Side-chain changes in a minibinder against a DksA/TraR zinc finger protein

The target is a DksA/TraR C4-type zinc finger domain-containing protein from Spirochaetota, or possibly one domain of it. Its sequence is: MEKNLLKKFQKKLIEMKNEILDDVAIENKRFEEEKEVESYSEEYDLANSILENNLRENLEENDYKMLKQIEKALSRIEEGTYDICEVCGNEIELDRLEMIPYATKCSKCAKKK

The site is mostly helical, with adjoining loops, and combines many acidic side chains with methionines and isoleucines. The binder is a helical protein of 89 residues, with the starting sequence: SALDAIIRSLEILLTNIRESMPFFSPAERARAERYIRKAERALGEVRARRAGGPPPTPSEVDRFRFRLWRLELQFASLLEQSRERRRRQ

Modelled complex:
């Protein structure tokens, strides 16, 4: 795959990742505001632990899976295997990657359940 | 327009979530309330973008479509969870 095209997909993947993380950050802020109204703890380590736990609880399962797929796709760009099907080793179709930038399987392998 | 289609889809999604609320458990309602907040925020942003400035770029449209699609998946997952819970009763 051409270097300029890889950069296009890398930029798209980063944008998708940031969009998901922005939603999580907004839900985190709402939780912090609600906690301060009801009760408040000043301990620094406790506050950090609560934030991390609520981030996990507010992250939808499909968003978590998608973040993992995005990170895997970004790693595959760095490794030079982005457009190689992880199942059969054939090239992943360009139009498939344009629709699903985090795809790791070609259309044939994705249809196999 | 592309933004108009996204607005209609968000409005339909909000209607569907609200109509399902009476059938949800308390935990499912908490999830649904998060989805309503996210959908309402997206709807406000799309309406504001439609009302002002030049036509949206393809990238801007894609970002709104991605938010809509994720919400649709989240609601579909919630409906499946609710159906499974009711089947066990």
């Amino acid at each position: 795959m051409e270097k300029n095209l890889l950069k296009k997909f890398q930029k798209k993947l980063i944008e998708m990742k940031n969009e998901i993380l922005d939603d999580v950050a907004i839900e985190n802020k709402r939780f912090e505001e609600e906690k301060e109204v009801e009760s408040y703890s000043e301990e620094y380590d406790l506050a950090n632990s609560i934030l991390e736990n609520n981030l996990r609880e507010n992250l939808e399962e499909n968003d978590y899976k998608m973040l993992k797929q995005i990170e895997k796709a970004l790693s595959r760009i760095e490794e030079g295997t982005y457009d190689i099907c992880e199942v059969c080793g054939n090239e992943i179709e360009l139009d498939r990657l344009e629709m699903i930038p985090y795809a790791t399987k070609c259309s044939k392998c994705a249809k196999k359940k | 327009s592309a933004l108009d289609a996204i607005i209609r889809s968000l409005e339909i999604l909000l209607t569907n979530i609200r109509e399902s609320m009476p059938f949800f458990s308390p935990a499912e309602r908490a999830r649904a309330e998060r989805y309503i907040r996210k959908a309402e925020r997206a709807l406000g942003e799309v309406r504001a973008r439609r009302a002002g400035g030049p036509p949206p770029t393809p990238s801007e449209v894609d970002r709104f479509r991605f938010r809509l699609w994720r919400l649709e998946l989240q609601f579909a997952s919630l409906l499946e969870q609710s159906r499974e819970r009711r089947r066990r009763q």

Every complex described here is a computed model, and every outcome is a prediction drawn from such models rather than a measurement.

The first variant carries W69Y in binder helix 3, where the tryptophan rests against target M66. Predicted affinity rises over that of the starting design, and the change is kept. Tyrosine touches the same methionine, so the contacts do not explain the gain.

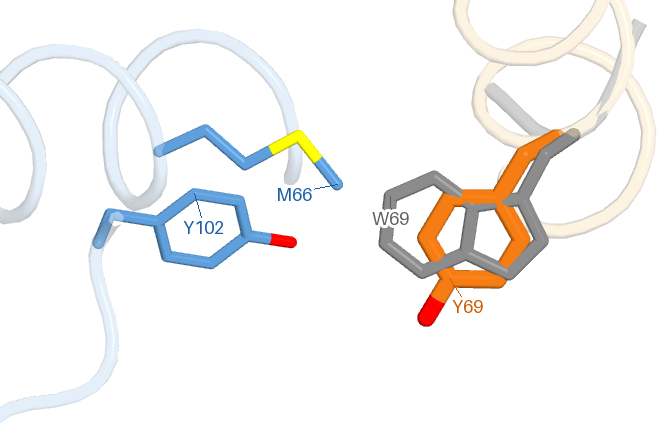
W69Y beside target M66 and Y102, with the old side chain gray, the new one orange and target residues blue. In every panel, a dashed line is a polar contact in that particular model; some don't hold up in repeat predictions, and the text doesn't count them.

R63K replaces a helix 3 arginine that only grazes target E19. Predicted affinity is about that of the best design so far, and arginine stays. Lysine lies against E19, but probably offers little new because the charge is the same.

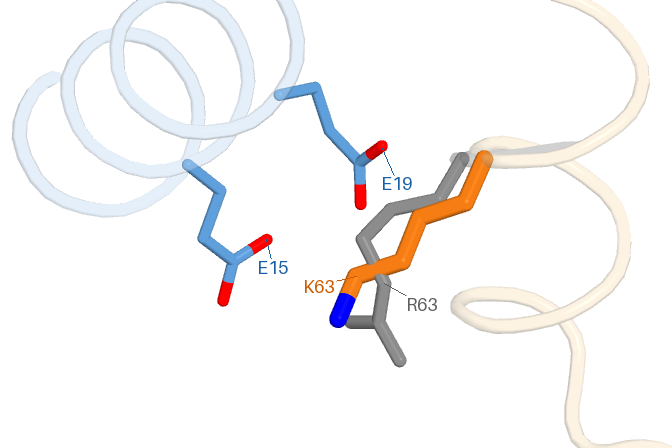
R63K with target E15 and E19.

R67P changes a helix 3 arginine that forms a salt bridge with target E19. The predicted effect is strongly negative. Proline still touches E19 but cannot pair with its charge, and it may also distort the helix in the middle of the interface.

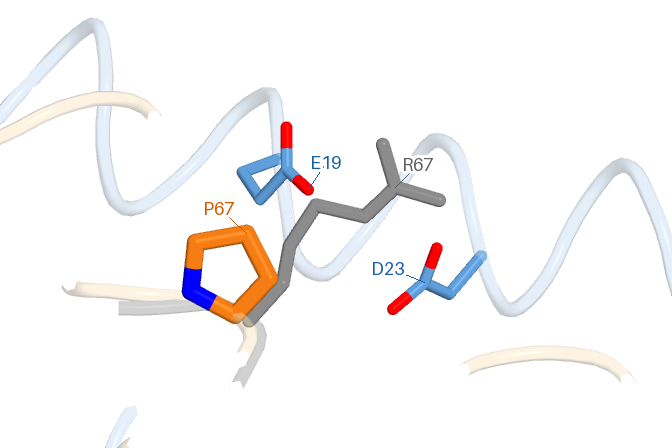
R67P with target E19 and D23.

In helix 2, Y35I replaces a tyrosine that contacts and hydrogen-bonds to target E60. The variant is a better predicted binder and becomes the best design so far. Isoleucine hardly reaches E60, and binder R34 loses its salt bridge to that residue. These losses do not account for the gain, though isoleucine may fit better within the binder.

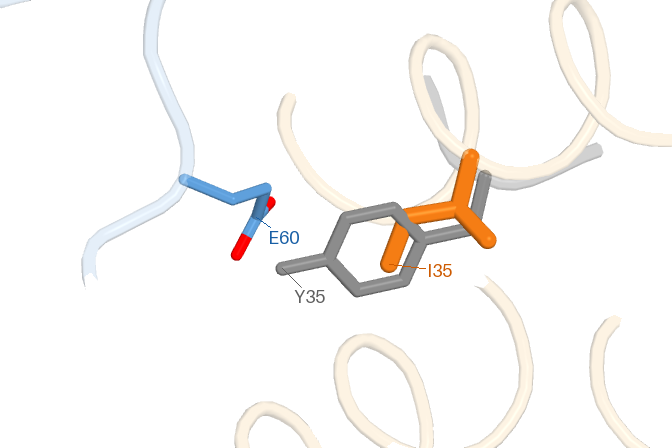
Y35I with target E60.

D62Y changes a helix 3 aspartate that is salt-bridged to target K12. Predicted affinity holds about level, and the variant is set aside. Tyrosine lies against target K12 and M16 and hydrogen-bonds to the backbone of M99, perhaps an even trade for the charge pair.

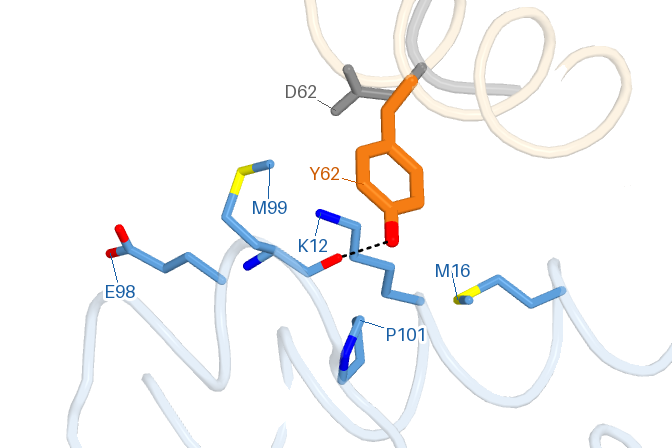
D62Y with target K12, M16 and M99.

R70F replaces a helix 3 arginine that lies across target I20 and M66 and forms salt bridges with D23 and D63. Predicted affinity falls sharply, and the binder cannot be placed reliably. A phenyl ring might suit the nonpolar residues, but it would leave the acidic ones without their partner.

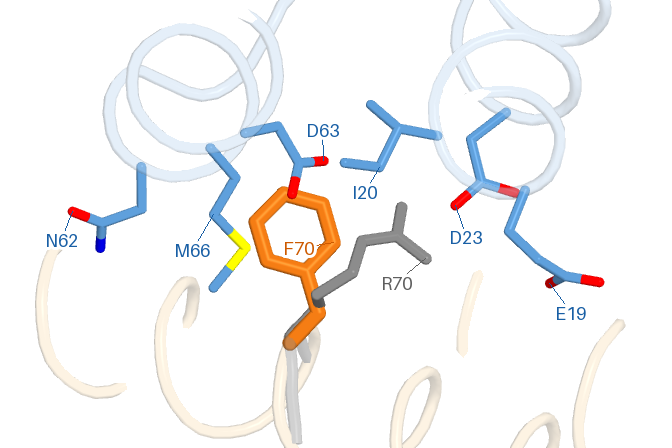
R70F superimposed on the earlier design's pose, with target I20, D23, D63 and M66.

I12T alters a helix 1 residue with no consistent target contact. The predicted effect is neutral, and the variant is not adopted. Threonine also stays clear of the target, which probably explains the result.

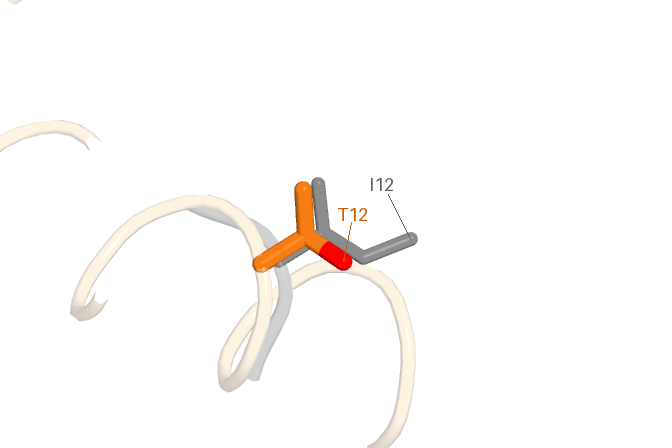
I12T, with no target residue near enough to draw.

The next variant combines I12T and D62Y with A76P in helix 3. Of the old residues, only D62 engages the target, through its salt bridge to K12. Predicted affinity increases, and all three changes are carried forward. Y62 touches target K12, M16 and M99 and hydrogen-bonds to the M99 backbone, while T12 and P76 make no lasting contact. New hydrogen bonds join binder R34 to target N58, and binder R70 and Q74 to target N62, the R70 bond involving backbone. Since the other changes were neutral singly, proline may adjust how helix 3 sits, but no variant tests it alone.

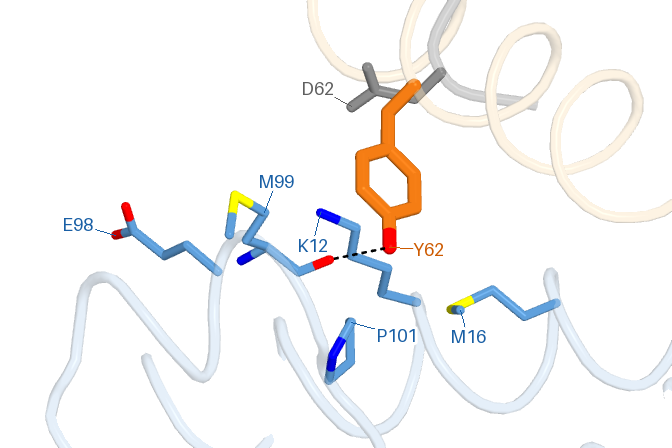
D62Y in the combined variant, with target K12, M16 and M99.

A42V enlarges a helix 2 alanine that does not engage the target. Predicted affinity is essentially unchanged, and alanine stays. Valine gains no contact either, so the extra bulk seems merely tolerated.

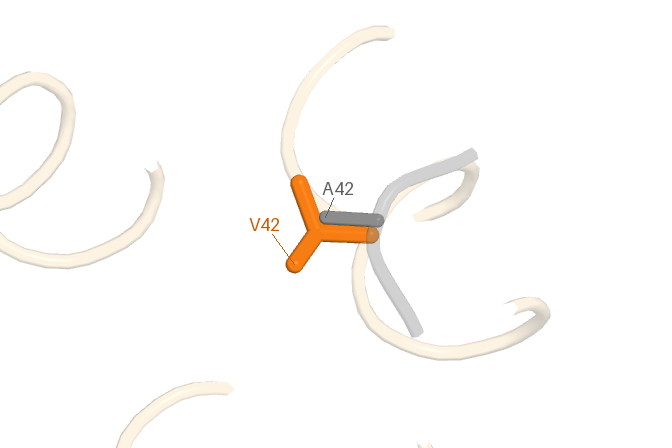
A42V, with no target residue close enough to show.

R37L, Y62S and R70M are made together. Binder R37, in helix 2, pairs with target E27 and lies against the like-charged R30; Y62 covers target K12, M16 and M99; and R70 bridges target D23 and D63. The variant is a much poorer predicted binder, with no dependable bound arrangement. Loss of positive charge is a plausible cause, though the changes cannot be separated.

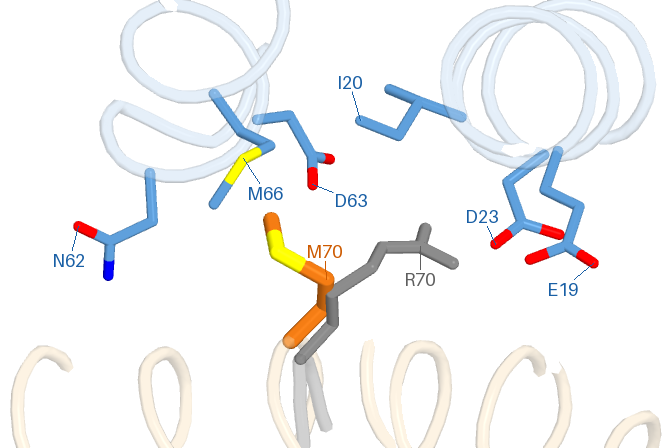
R70M with target I20, D23, D63 and M66.

Y62D restores aspartate in place of the tyrosine that touches target K12, M16 and M99. Predicted affinity stays about the same, and tyrosine is retained. The salt bridge to K12 returns, and the result suggests that the earlier combined gain does not depend on Y62.

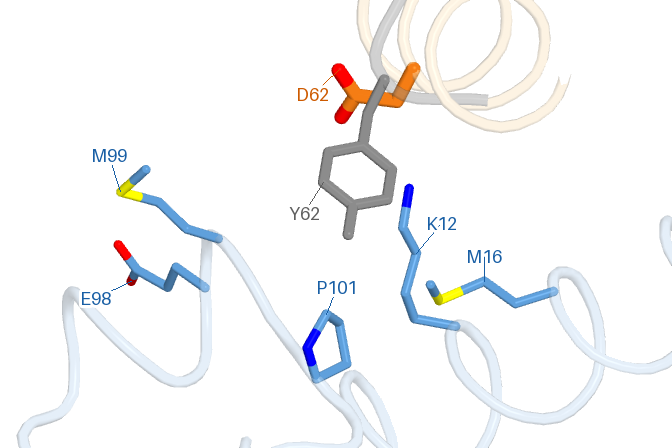
Y62D with target K12, M16 and M99.

Y62F removes the hydroxyl from the same tyrosine, which hydrogen-bonds to the backbone of target M99. There is no appreciable predicted effect, and the best design so far stands. Phenylalanine keeps contact with target K12 and M16 only, so the hydrogen bond appears dispensable.

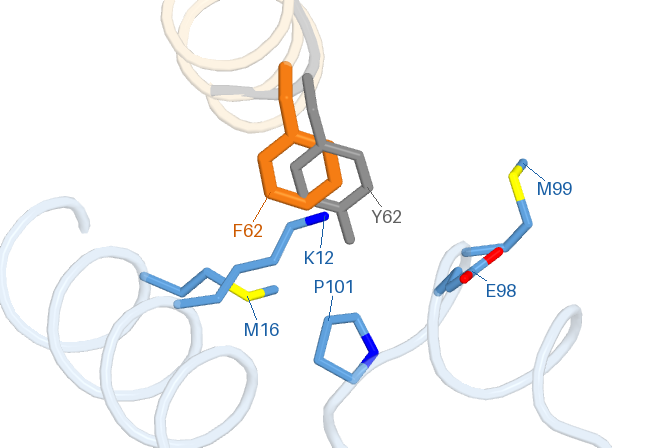
Y62F with target K12, M16 and M99.

Another variant joins K38E and R41K in helix 2 with Y62M. Binder K38 touches target D23, R41 pairs with target D23 and E27 while resting on I26, and Y62 lies by target K12, M16 and M99. Predicted affinity decreases greatly, and the binder's placement becomes uncertain. Glutamate may be repelled by the acidic surface, and lysine may not reproduce arginine's broad charged group, but neither change is isolated.

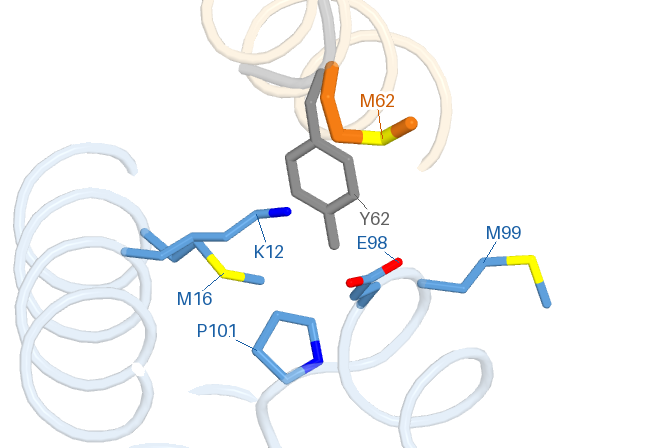
Y62M overlaid on the earlier design's pose, with target K12, M16 and M99.

K38V, R41W and Y69F alter the same helix 2 pair, facing target D23, I26 and E27, and the tyrosine on target M66. The predicted effect is negative. V38 contacts D23, I26 and E27, W41 touches I26, and F69 stays on M66. The salt bridges of binder positions 37 and 41 disappear, as do the hydrogen bonds of R34 and R70 to target N58 and N62. New bridges from binder R67 to target D23 and from R70 to target E19 apparently do not compensate.

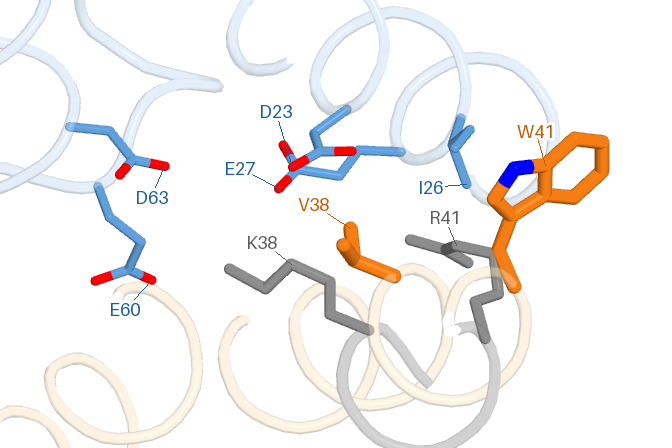
K38V and R41W with target D23, I26 and E27.

R37A, R41M and Q74N replace the helix 2 arginines paired with target E27 and a helix 3 glutamine that touches target E60 and hydrogen-bonds to N62 and D63. Predicted affinity falls steeply. A37 and M41 lose steady contact, and N74 reaches E60 and D63 but not N62. Binder R34 leaves target N58 and R70 loses its bond to N62, although binder R31 and R70 settle against E60 and D63, respectively. Lost charge pairs and lost hydrogen bonds may both contribute.

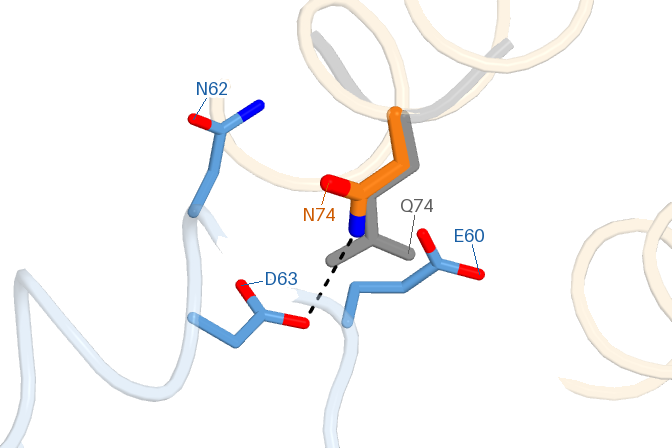
Q74N in the combined variant, with target E60, N62 and D63.

F66L changes the helix 3 phenylalanine nestled among target M16, I20 and M66. This is a far poorer predicted binder, for which no reliable complex emerges. Leucine is also hydrophobic, so the patch probably needs the size or flat shape of the ring.

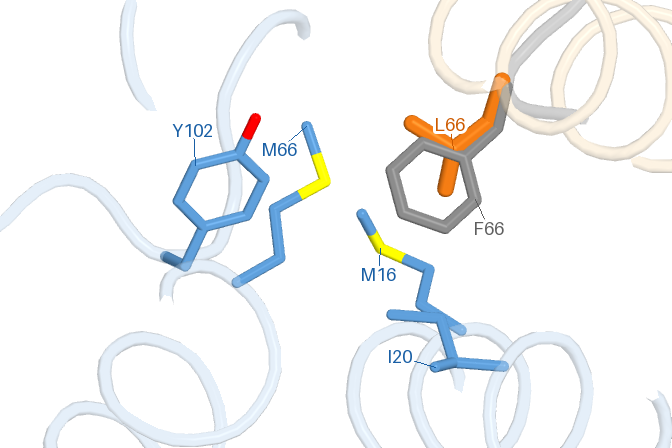
F66L superimposed on the earlier design's pose, with target M16, I20, M66 and Y102.

R70S shortens the side chain that spans target I20, M66, D23 and D63. The predicted effect is strongly negative, and the binding geometry is unresolved. As with phenylalanine and methionine here, the likely deficit is a positive charge at the end of a long stem.

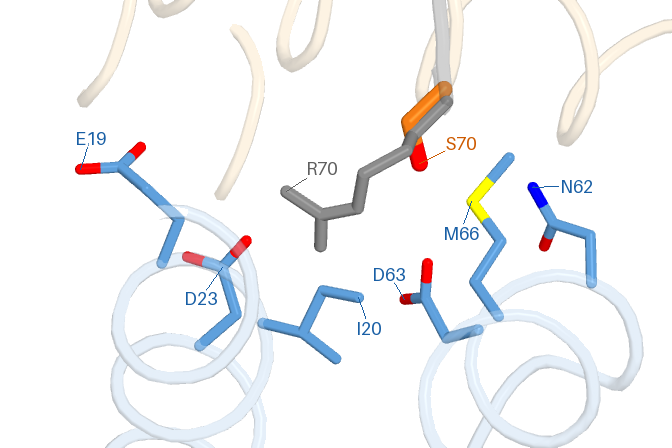
R70S overlaid on the earlier design's pose, with target I20, D23, D63 and M66.

R41N replaces the arginine that rests on target I26 and pairs with D23 and E27. Predicted affinity decreases greatly. Asparagine only brushes I26, the salt bridges vanish, and binder R70 and Q74 lose their hold on target N62. Every variant lacking R41 fares worse, suggesting that its reach and charged group help seat the binder.

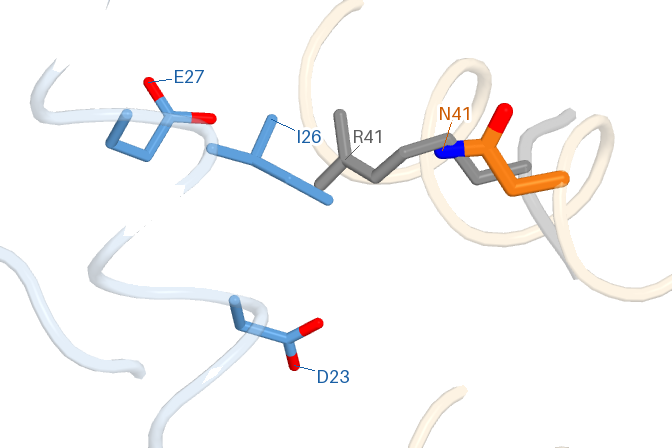
R41N with target D23, I26 and E27.

Q74N, now alone, shortens the glutamine that contacts target E60, N62 and D63. Predicted affinity falls by a large margin. Asparagine keeps E60 and D63 but loses N62, and binder R31, R34 and R70 shift their contacts as in the combined variant containing Q74N. The amide is conserved, so the missing methylene probably deprives it of the necessary reach.

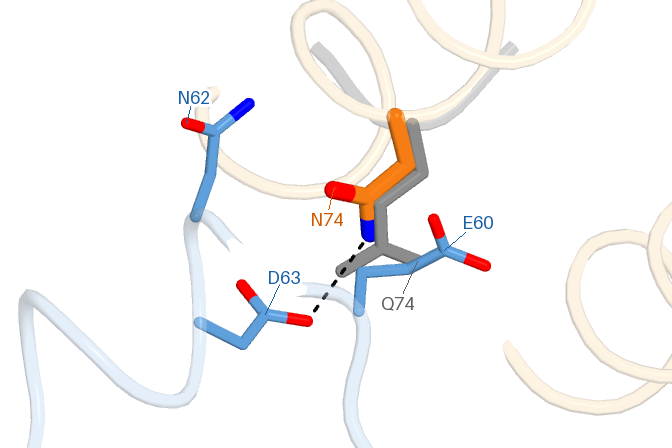
Q74N with target E60, N62 and D63.

The best design overall carries I12T, Y35I, D62Y, W69Y and A76P, and is a far better predicted binder than the start, with a confidently modelled interface. Its sequence is: SALDAIIRSLETLLTNIRESMPFFSPAERARAERIIRKAERALGEVRARRAGGPPPTPSEVYRFRFRLYRLELQFPSLLEQSRERRRRQ

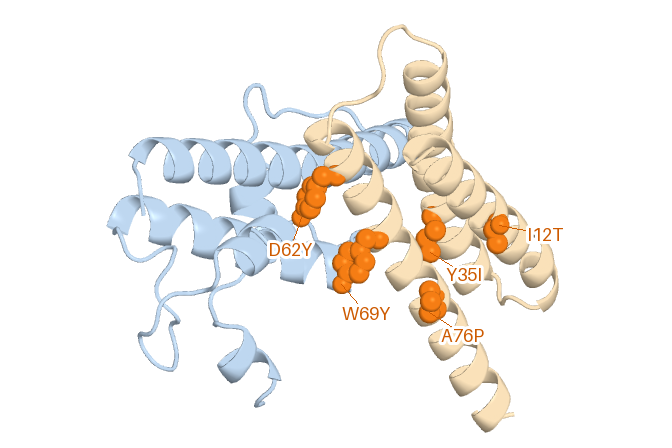
The final complex, with the target pale blue, the binder pale orange and side chains that differ from the start as orange spheres.

The predictions favor a binder that covers the target's hydrophobic patch and meets the surrounding acids with arginines. On helix 3, this means the F66 ring against target M16, I20 and M66, R70 bridging target D23 and D63, and a full-length Q74 reaching target N62 and D63. Binder R67 pairs with target E19, though only proline is tried in its place. On helix 2, R41 is favored against target D23 and E27, while R37 and K38 are tested only in combinations.

The predictions also prefer tyrosine to tryptophan at binder position 69 and isoleucine to tyrosine at 35, whereas position 62 accepts aspartate, tyrosine or phenylalanine. They disfavor replacing R41 or R70, shrinking F66 or Q74, and placing proline at 67, although proline is accommodated outside the interface at 76.